Mutations in an antibody Fv designed against a helix-turn-helix transcriptional regulator

The target, from an Acidobacteriota bacterium and possibly one domain of the regulator: MKHIQDYYAALLGEFEQVVLLSLLRLGNGTFGAAIRRDIQERIGRELPVSVVYVTLTRMEKKGFVKSYVGEPTKKRGGRRRRHYLIDTPGEHALGRSYRALRRMSEGLEDRLALL

The starting Fv: VH: DVQLQESGPSLVKPSQTLSLTCSVTGDSITNGVWSWIRKFPGNRLEYMGYVMDDGSAGYNPSLKSRISITRDTSKNQYYLDLNSVTTEDTATYYCANSKLEYWGQGTLVTVSA VL: DIVLTQSPATLSVTPGNSVSLSCRASQSVGPPLHWYQQKSHESPRLLIKFANQLESGIPSRFSGSGSGTDFTLSINSVETEDFGMYFCQQDLKFPHTFGGGTKLEIK

Modelled complex:
Amino acid sequence: MKHIQDYYAALLGEFEQVVLLSLLRLGNGTFGAAIRRDIQERIGRELPVSVVYVTLTRMEKKGFVKSYVGEPTKKRGGRRRRHYLIDTPGEHALGRSYRALRRMSEGLEDRLALL
Amino acid sequence: DVQLQESGPSLVKPSQTLSLTCSVTGDSITNGVWSWIRKFPGNRLEYMGYVMDDGSAGYNPSLKSRISITRDTSKNQYYLDLNSVTTEDTATYYCANSKLEYWGQGTLVTVSA
Amino acid sequence: DIVLTQSPATLSVTPGNSVSLSCRASQSVGPPLHWYQQKSHESPRLLIKFANQLESGIPSRFSGSGSGTDFTLSINSVETEDFGMYFCQQDLKFPHTFGGGTKLEIK
Repeated sequence: MKHIQDYYAALLGEFEQVVLLSLLRLGNGTFGAAIRRDIQERIGRELPVSVVYVTLTRMEKKGFVKSYVGEPTKKRGGRRRRHYLIDTPGEHALGRSYRALRRMSEGLEDRLALL
Repeated sequence: DVQLQESGPSLVKPSQTLSLTCSVTGDSITNGVWSWIRKFPGNRLEYMGYVMDDGSAGYNPSLKSRISITRDTSKNQYYLDLNSVTTEDTATYYCANSKLEYWGQGTLVTVSA
Repeated sequence: DIVLTQSPATLSVTPGNSVSLSCRASQSVGPPLHWYQQKSHESPRLLIKFANQLESGIPSRFSGSGSGTDFTLSINSVETEDFGMYFCQQDLKFPHTFGGGTKLEIK
């Protein structure tokens, strides 16, 4: 049986959901700058890349995200980048939060569209 | 340092529930995701499932409704319940963190009449 | 499920020689492919994470390579403490799966 405090703690923060959605969309391991671009394009506002990395680091500690250092590409001649993937617990947490919001929004769609 | 220790019965009869405890020291089980793994005779390993910091769990579809993984944060323990066992559930059971970096020593559970 | 097929099932080697162990995935896995050693009566020990990143405290004679569906664990100059079972494991897709193992034994 869960306490009310446990229930509130179980839901992802808003930006955590946004980052995990971006990881799902981009797939196959991606880096922070790509995640930032995806979020900026979809939400239409500027955000510091540091906010994305802080959020990814927190979620990796929670077990929602995994990371590894990628191979340098031949075309870039370049530096290794840290790649991020959504992990199975992250998918589980995201689905739970998304469904909770969707259920609370049932019957309000037309009104929300006007806000 | 993080340490995990399995405990529970070594012998379970068919059709009963196999119940195991993982005791965690050196870290809080609220800091991450915790798993159960088993190794069958013949060295086949199976990832059974996990429990998250909020008590939610995810299970290998091969185990479906037979498995339950729960936790008690006040005791810093998490648990495996496997219902309706058969001799095919005879295995060494391990608890581990989700990254499979820290493993318990394992406990052999034999399912026999 | 992603099936990991390890070969050979058993590999006999004289200490001092080098060996390579194969892990082949039924579909592309990418870097979330890891290698474990397990000796008799012990729990698994992480050796290599993300295909090629040596875990802290593991001797440098161990190395990993590969990508996509084909992965290799290499042991240069095998030592007597290296004999035992070796497993690959993927955690890209749930359920996470293990290979069937390769037994490394003295020739």

The site spans a target strand carrying K66, S67 and Y68 and a helix carrying T88, P89, H92 and R96. Light-chain loops cover the strand, where light-chain D91 forms a salt bridge with K66, and heavy-chain CDR-H2 lies against the helix. Numbering is sequential along each chain, and residues without a chain label belong to the target. All structures and binding effects described here are computed, and none has been measured. Each step is compared with the reference, the best design up to that point.

Step 1, heavy-chain S98Y in CDR-H3, ranks level with the starting design. The serine has no steady contact, whereas the tyrosine hydrogen-bonds to D87 and rests against D87 and P89. These added contacts do not explain the unchanged rank, and the serine stays.

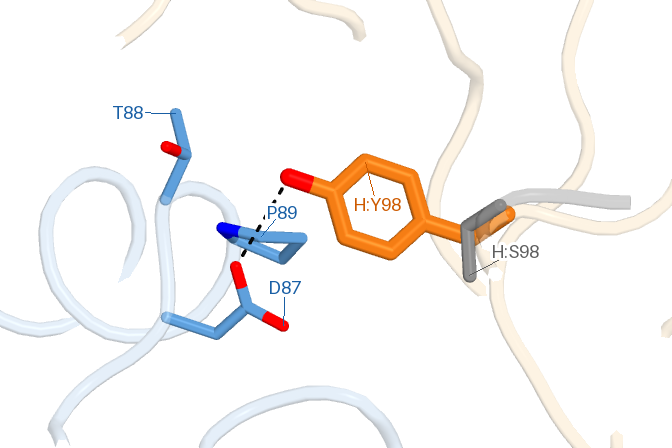
Heavy-chain S98Y beside D87, T88 and P89, with the old side chain in gray, the new one in orange and target residues in blue. Dashes in these pictures mark polar contacts in a single prediction; the text counts only contacts that most of the models share.

Step 2, heavy-chain D53M in CDR-H2, outperforms the reference in silico and replaces it. The aspartate makes no lasting contact, but methionine reaches L11, K62 and F64, and heavy-chain M52 and D54 now meet L11 too. A flexible nonpolar side chain probably suits this patch of leucine, phenylalanine and lysine methylene groups better than a short carboxylate.

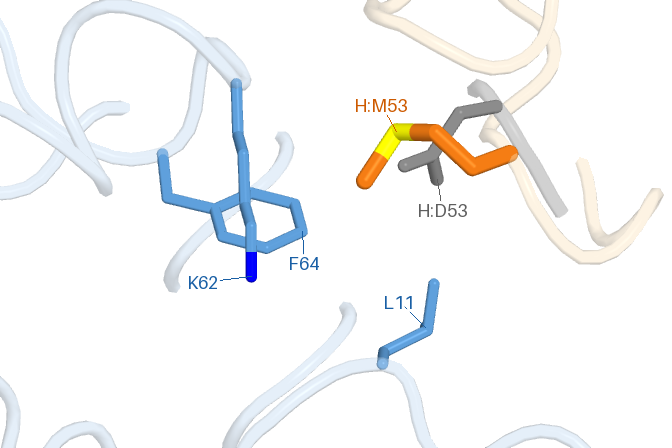
Heavy-chain D53M with L11, K62 and F64.

In step 3, heavy-chain M52F ranks far lower and is dropped. Methionine lies against L11, P89 and H92. Phenylalanine keeps P89 and H92 and adds A10, F64 and A93, but it loses L11, as do heavy-chain M53 and D54. The rigid ring may push the loop off L11, a cost its own contacts apparently cannot repay.

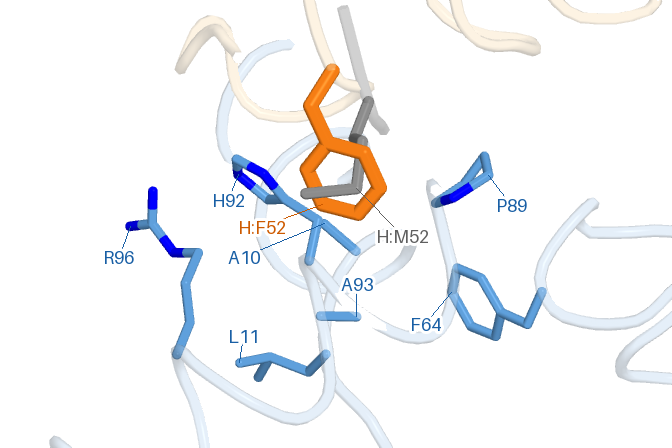
Heavy-chain M52F among A10, L11, F64, P89, H92, A93 and R96.

Heavy-chain G58L, step 4, comes out behind in the prediction and is not kept. This CDR-H2 glycine only grazes H92, and the leucine only grazes T88, yet the binder shifts on the target. Heavy-chain Y50 loses T88 and its hydrogen bond to H92, which bonds instead to heavy-chain D54 and S56. Leucine seems too bulky for the original arrangement.

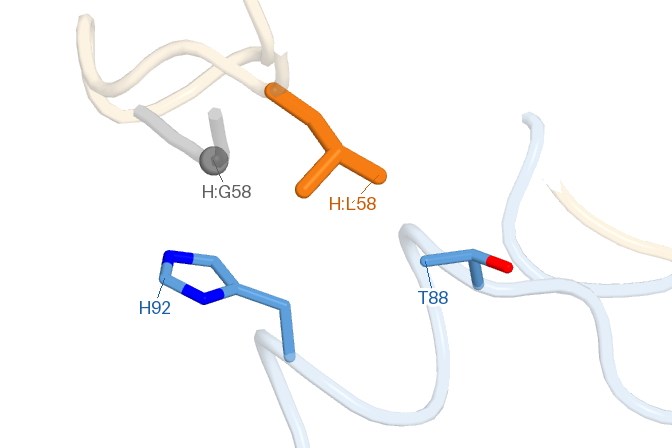
Heavy-chain G58L near T88 and H92.

Step 5, heavy-chain G32Q in CDR-H1, ranks higher and becomes the reference. Glutamine settles against K62, which glycine scarcely reaches. The adjacent heavy-chain V33 gains a backbone-to-backbone hydrogen bond with K62 and a contact with F64, although light-chain H96 loses a hydrogen bond to T88. The benefit may come as much from seating the loop backbone as from the new side chain.

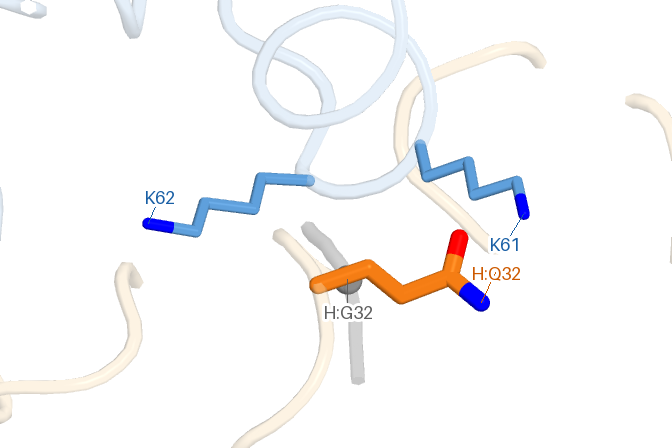
Heavy-chain G32Q next to K61 and K62.

Step 6, heavy-chain D54G, underperforms in silico and is discarded. The aspartate forms a salt bridge with R96 and leans on L11, while glycine merely brushes D6 and A10. Heavy-chain M52 also loses L11. Removing the side chain likely costs both a charge pair and support for the neighboring nonpolar contacts.

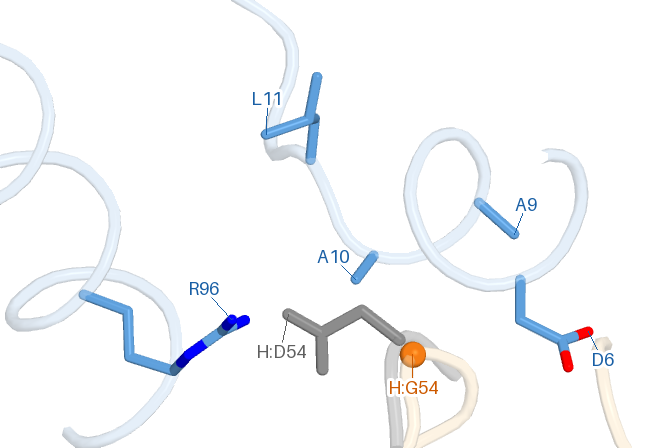
Heavy-chain D54G with D6, A9, A10, L11 and R96.

In step 7, heavy-chain M53D comes out far behind in the prediction, so methionine remains. Restoring aspartate removes this position's contacts with L11, K62 and F64. Heavy-chain Q32 and V33 also lose their hold on K62, and the valine leaves F64, which suggests that the CDR-H1 gains of step 5 depend on the methionine.

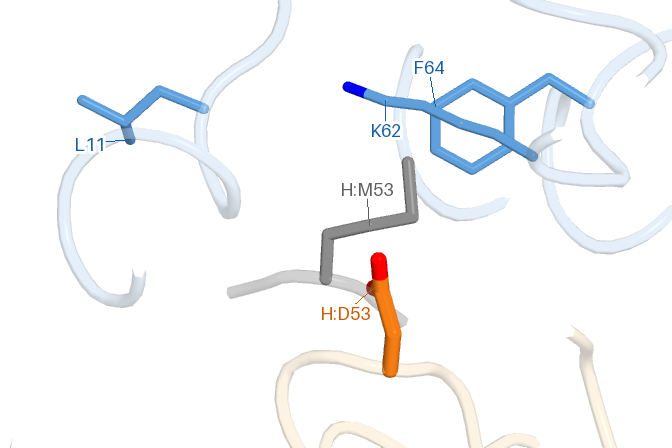
Heavy-chain M53D facing L11, K62 and F64.

Heavy-chain Y50F, step 8, ranks lower and is set aside. Both rings lie against T88 and P89, but phenylalanine can only touch H92, where tyrosine hydrogen-bonds to it. Light-chain P32 also loses L85. Since the side chains differ only by a hydroxyl, the missing hydrogen bond is the likeliest cause.

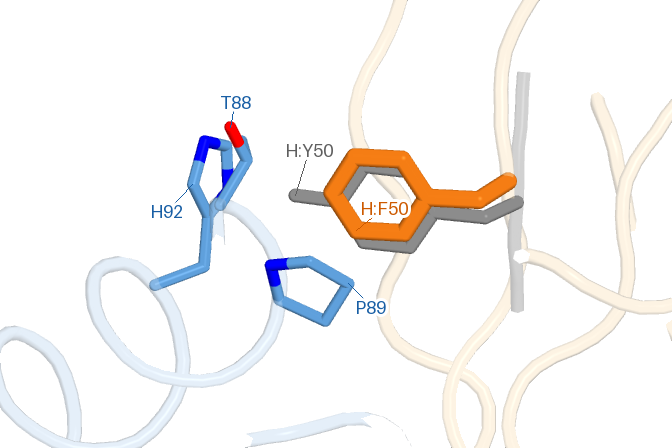
Heavy-chain Y50F with T88, P89 and H92.

Step 9, heavy-chain D54R, underperforms by a wide margin in silico and is rejected. The R96 salt bridge and the L11 contact give way to a contact with A9. Arginine brings a long, positive side chain into a region that already holds R96, which may explain why reversing the charge costs more than removing it in step 6.

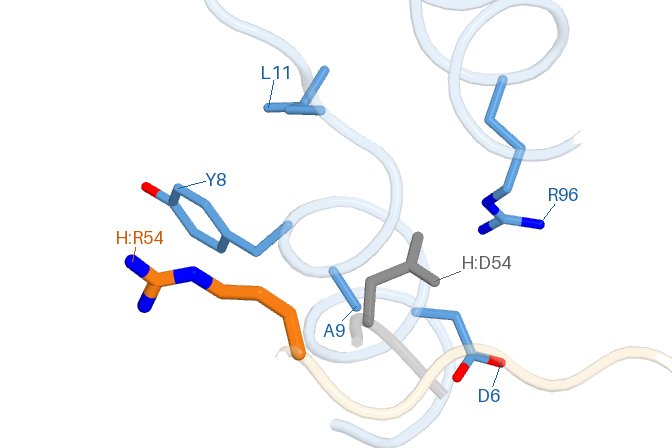
Heavy-chain D54R among D6, Y8, A9, L11 and R96.

Step 10 combines heavy-chain S56Y and K99Y and comes out behind in the prediction, so neither is kept. At position 56, serine contacts and hydrogen-bonds to R96, whereas tyrosine lies against H92. At position 99 in CDR-H3, tyrosine keeps the lysine's hydrogen bond to the E60 backbone, adds one to the V65 backbone and meets G63 and K66. Losing R96 could outweigh these gains, but neither mutation is tested alone.

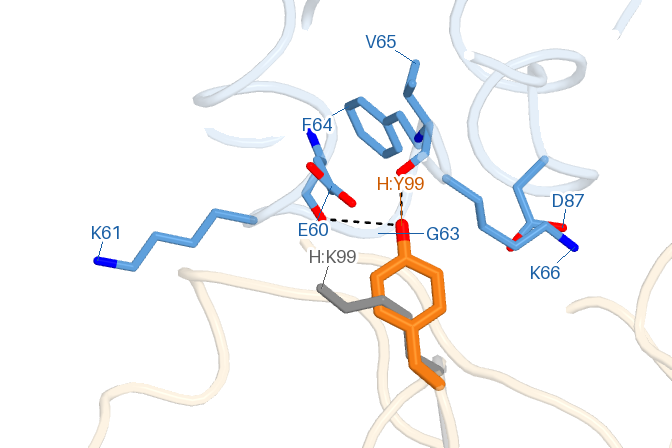
Heavy-chain K99Y with E60, K61, G63, F64, V65, K66 and D87.

In step 11, heavy-chain G58A ranks about the same as the reference, which stands. Alanine, like glycine, only skims H92, and a few contacts change elsewhere. Taken with step 4, this suggests room for a methyl group but not for leucine.

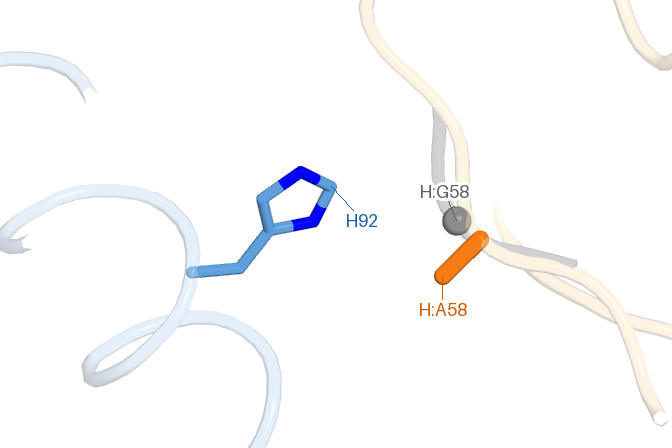
Heavy-chain G58A near H92.

Step 12, heavy-chain S98Y with light-chain H96K, outperforms the reference in silico, and both are carried forward. In place of a serine that just reaches G63, tyrosine again hydrogen-bonds to D87 and lies against D87 and P89. In CDR-L3, the histidine is marginally in touch with D87 and T88, and the lysine has no steady contact. Its charge might still ease the proximity of acidic light-chain D91 and D87. The tyrosine alone makes no difference in step 1, but on an earlier design, so the gain cannot be assigned to either mutation.

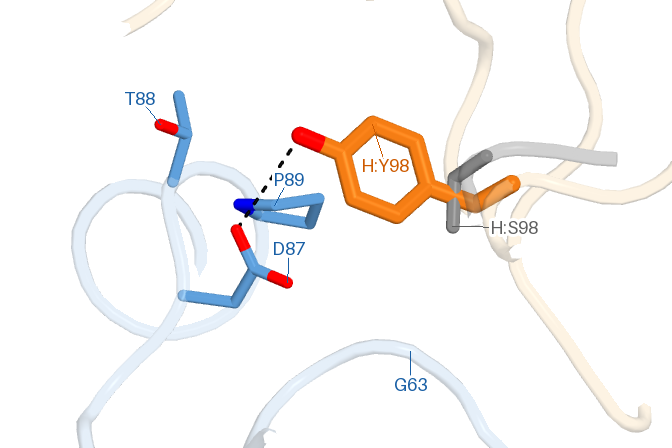
Heavy-chain S98Y with G63, D87, T88 and P89.

Heavy-chain Y50L with light-chain P31S, step 13, ranks far lower, and both are dropped. Leucine hardly reaches T88 and gives up the tyrosine's P89 contact and H92 hydrogen bond. In CDR-L1, serine keeps the proline's contact with Y68. Heavy-chain Q32 and V33 also come away from K62. Step 8 makes the loss of tyrosine the likelier cause, though the serine may contribute.

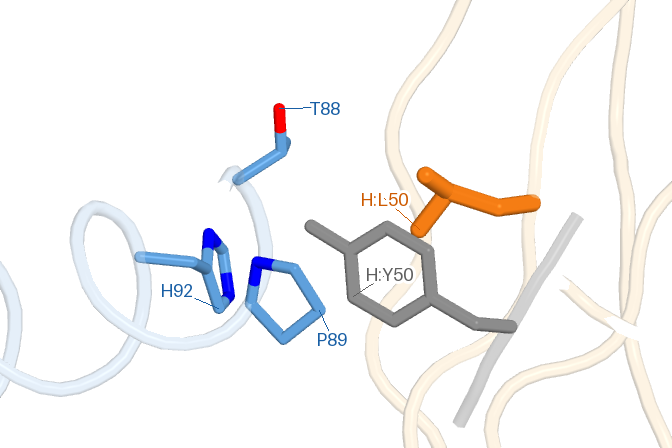
Heavy-chain Y50L with T88, P89 and H92.

Step 14, heavy-chain N31S in CDR-H1, comes out even in the prediction and is not adopted. Both small polar residues sit at the fringe of K62, so there is probably little to gain or lose.

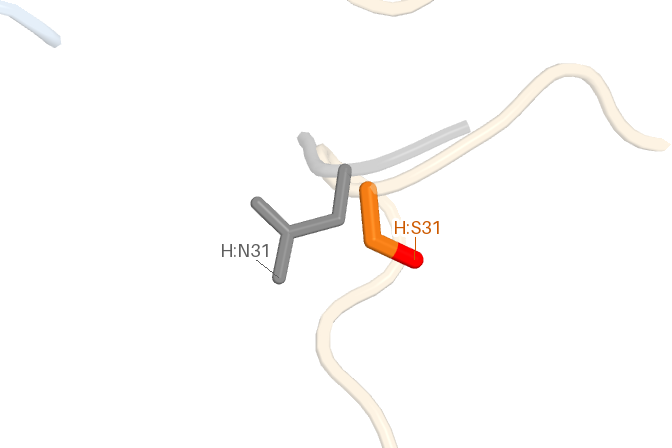
Heavy-chain N31S, with no target residue close enough to be drawn.

Step 15, heavy-chain A57P in CDR-H2, leaves the rank essentially unchanged, and alanine stays. Either residue makes only glancing contact with H92, and the loop appears to tolerate proline's more restricted backbone.

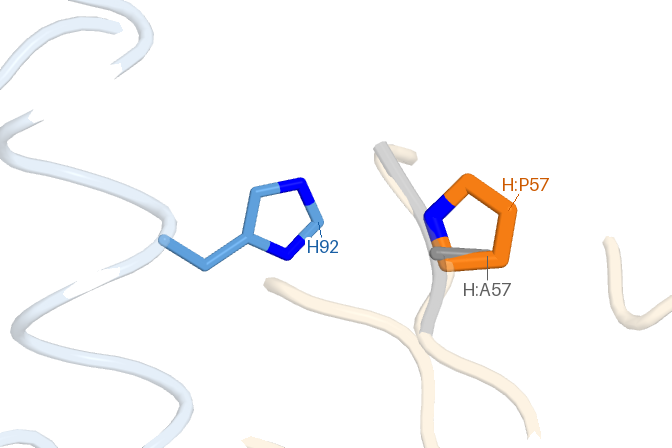
Heavy-chain A57P near H92.

The best design is the one from step 12, carrying heavy-chain G32Q, D53M and S98Y and light-chain H96K. It ranks far higher than the start, and its interface is predicted with confidence.

Its sequence: VH: DVQLQESGPSLVKPSQTLSLTCSVTGDSITNQVWSWIRKFPGNRLEYMGYVMMDGSAGYNPSLKSRISITRDTSKNQYYLDLNSVTTEDTATYYCANYKLEYWGQGTLVTVSA VL: DIVLTQSPATLSVTPGNSVSLSCRASQSVGPPLHWYQQKSHESPRLLIKFANQLESGIPSRFSGSGSGTDFTLSINSVETEDFGMYFCQQDLKFPKTFGGGTKLEIK

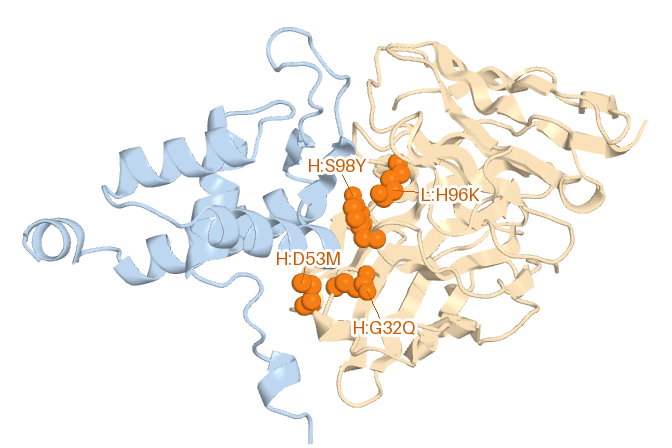
The final complex, with the target in pale blue, the binder in pale orange and side chains that differ from the start as orange spheres.

Against this target, the predictions favor a CDR-H2 that combines flexible nonpolar side chains with well-placed polar groups. They favor methionine at heavy-chain 52 and 53 for the surface around L11, F64 and P89, tyrosine at 50 for P89 and a hydrogen bond to H92, and aspartate at 54 opposite R96. The best design also keeps a small hydrogen-bonding serine at 56 beside R96. Glutamine is favored at heavy-chain 32, with the adjacent backbone bonded to K62, while heavy-chain Y98 at D87 is favored together with light-chain K96. Light-chain P31, P32, F50 and D91 cover the K66–Y68 strand, though none is tested alone. Heavy-chain 31 and 57 tolerate the substitutions tried. The predictions disfavor losing the hydroxyl at heavy-chain 50, an aromatic ring at 52, aspartate at 53, removing or reversing the charge at 54, and leucine-sized bulk at 58.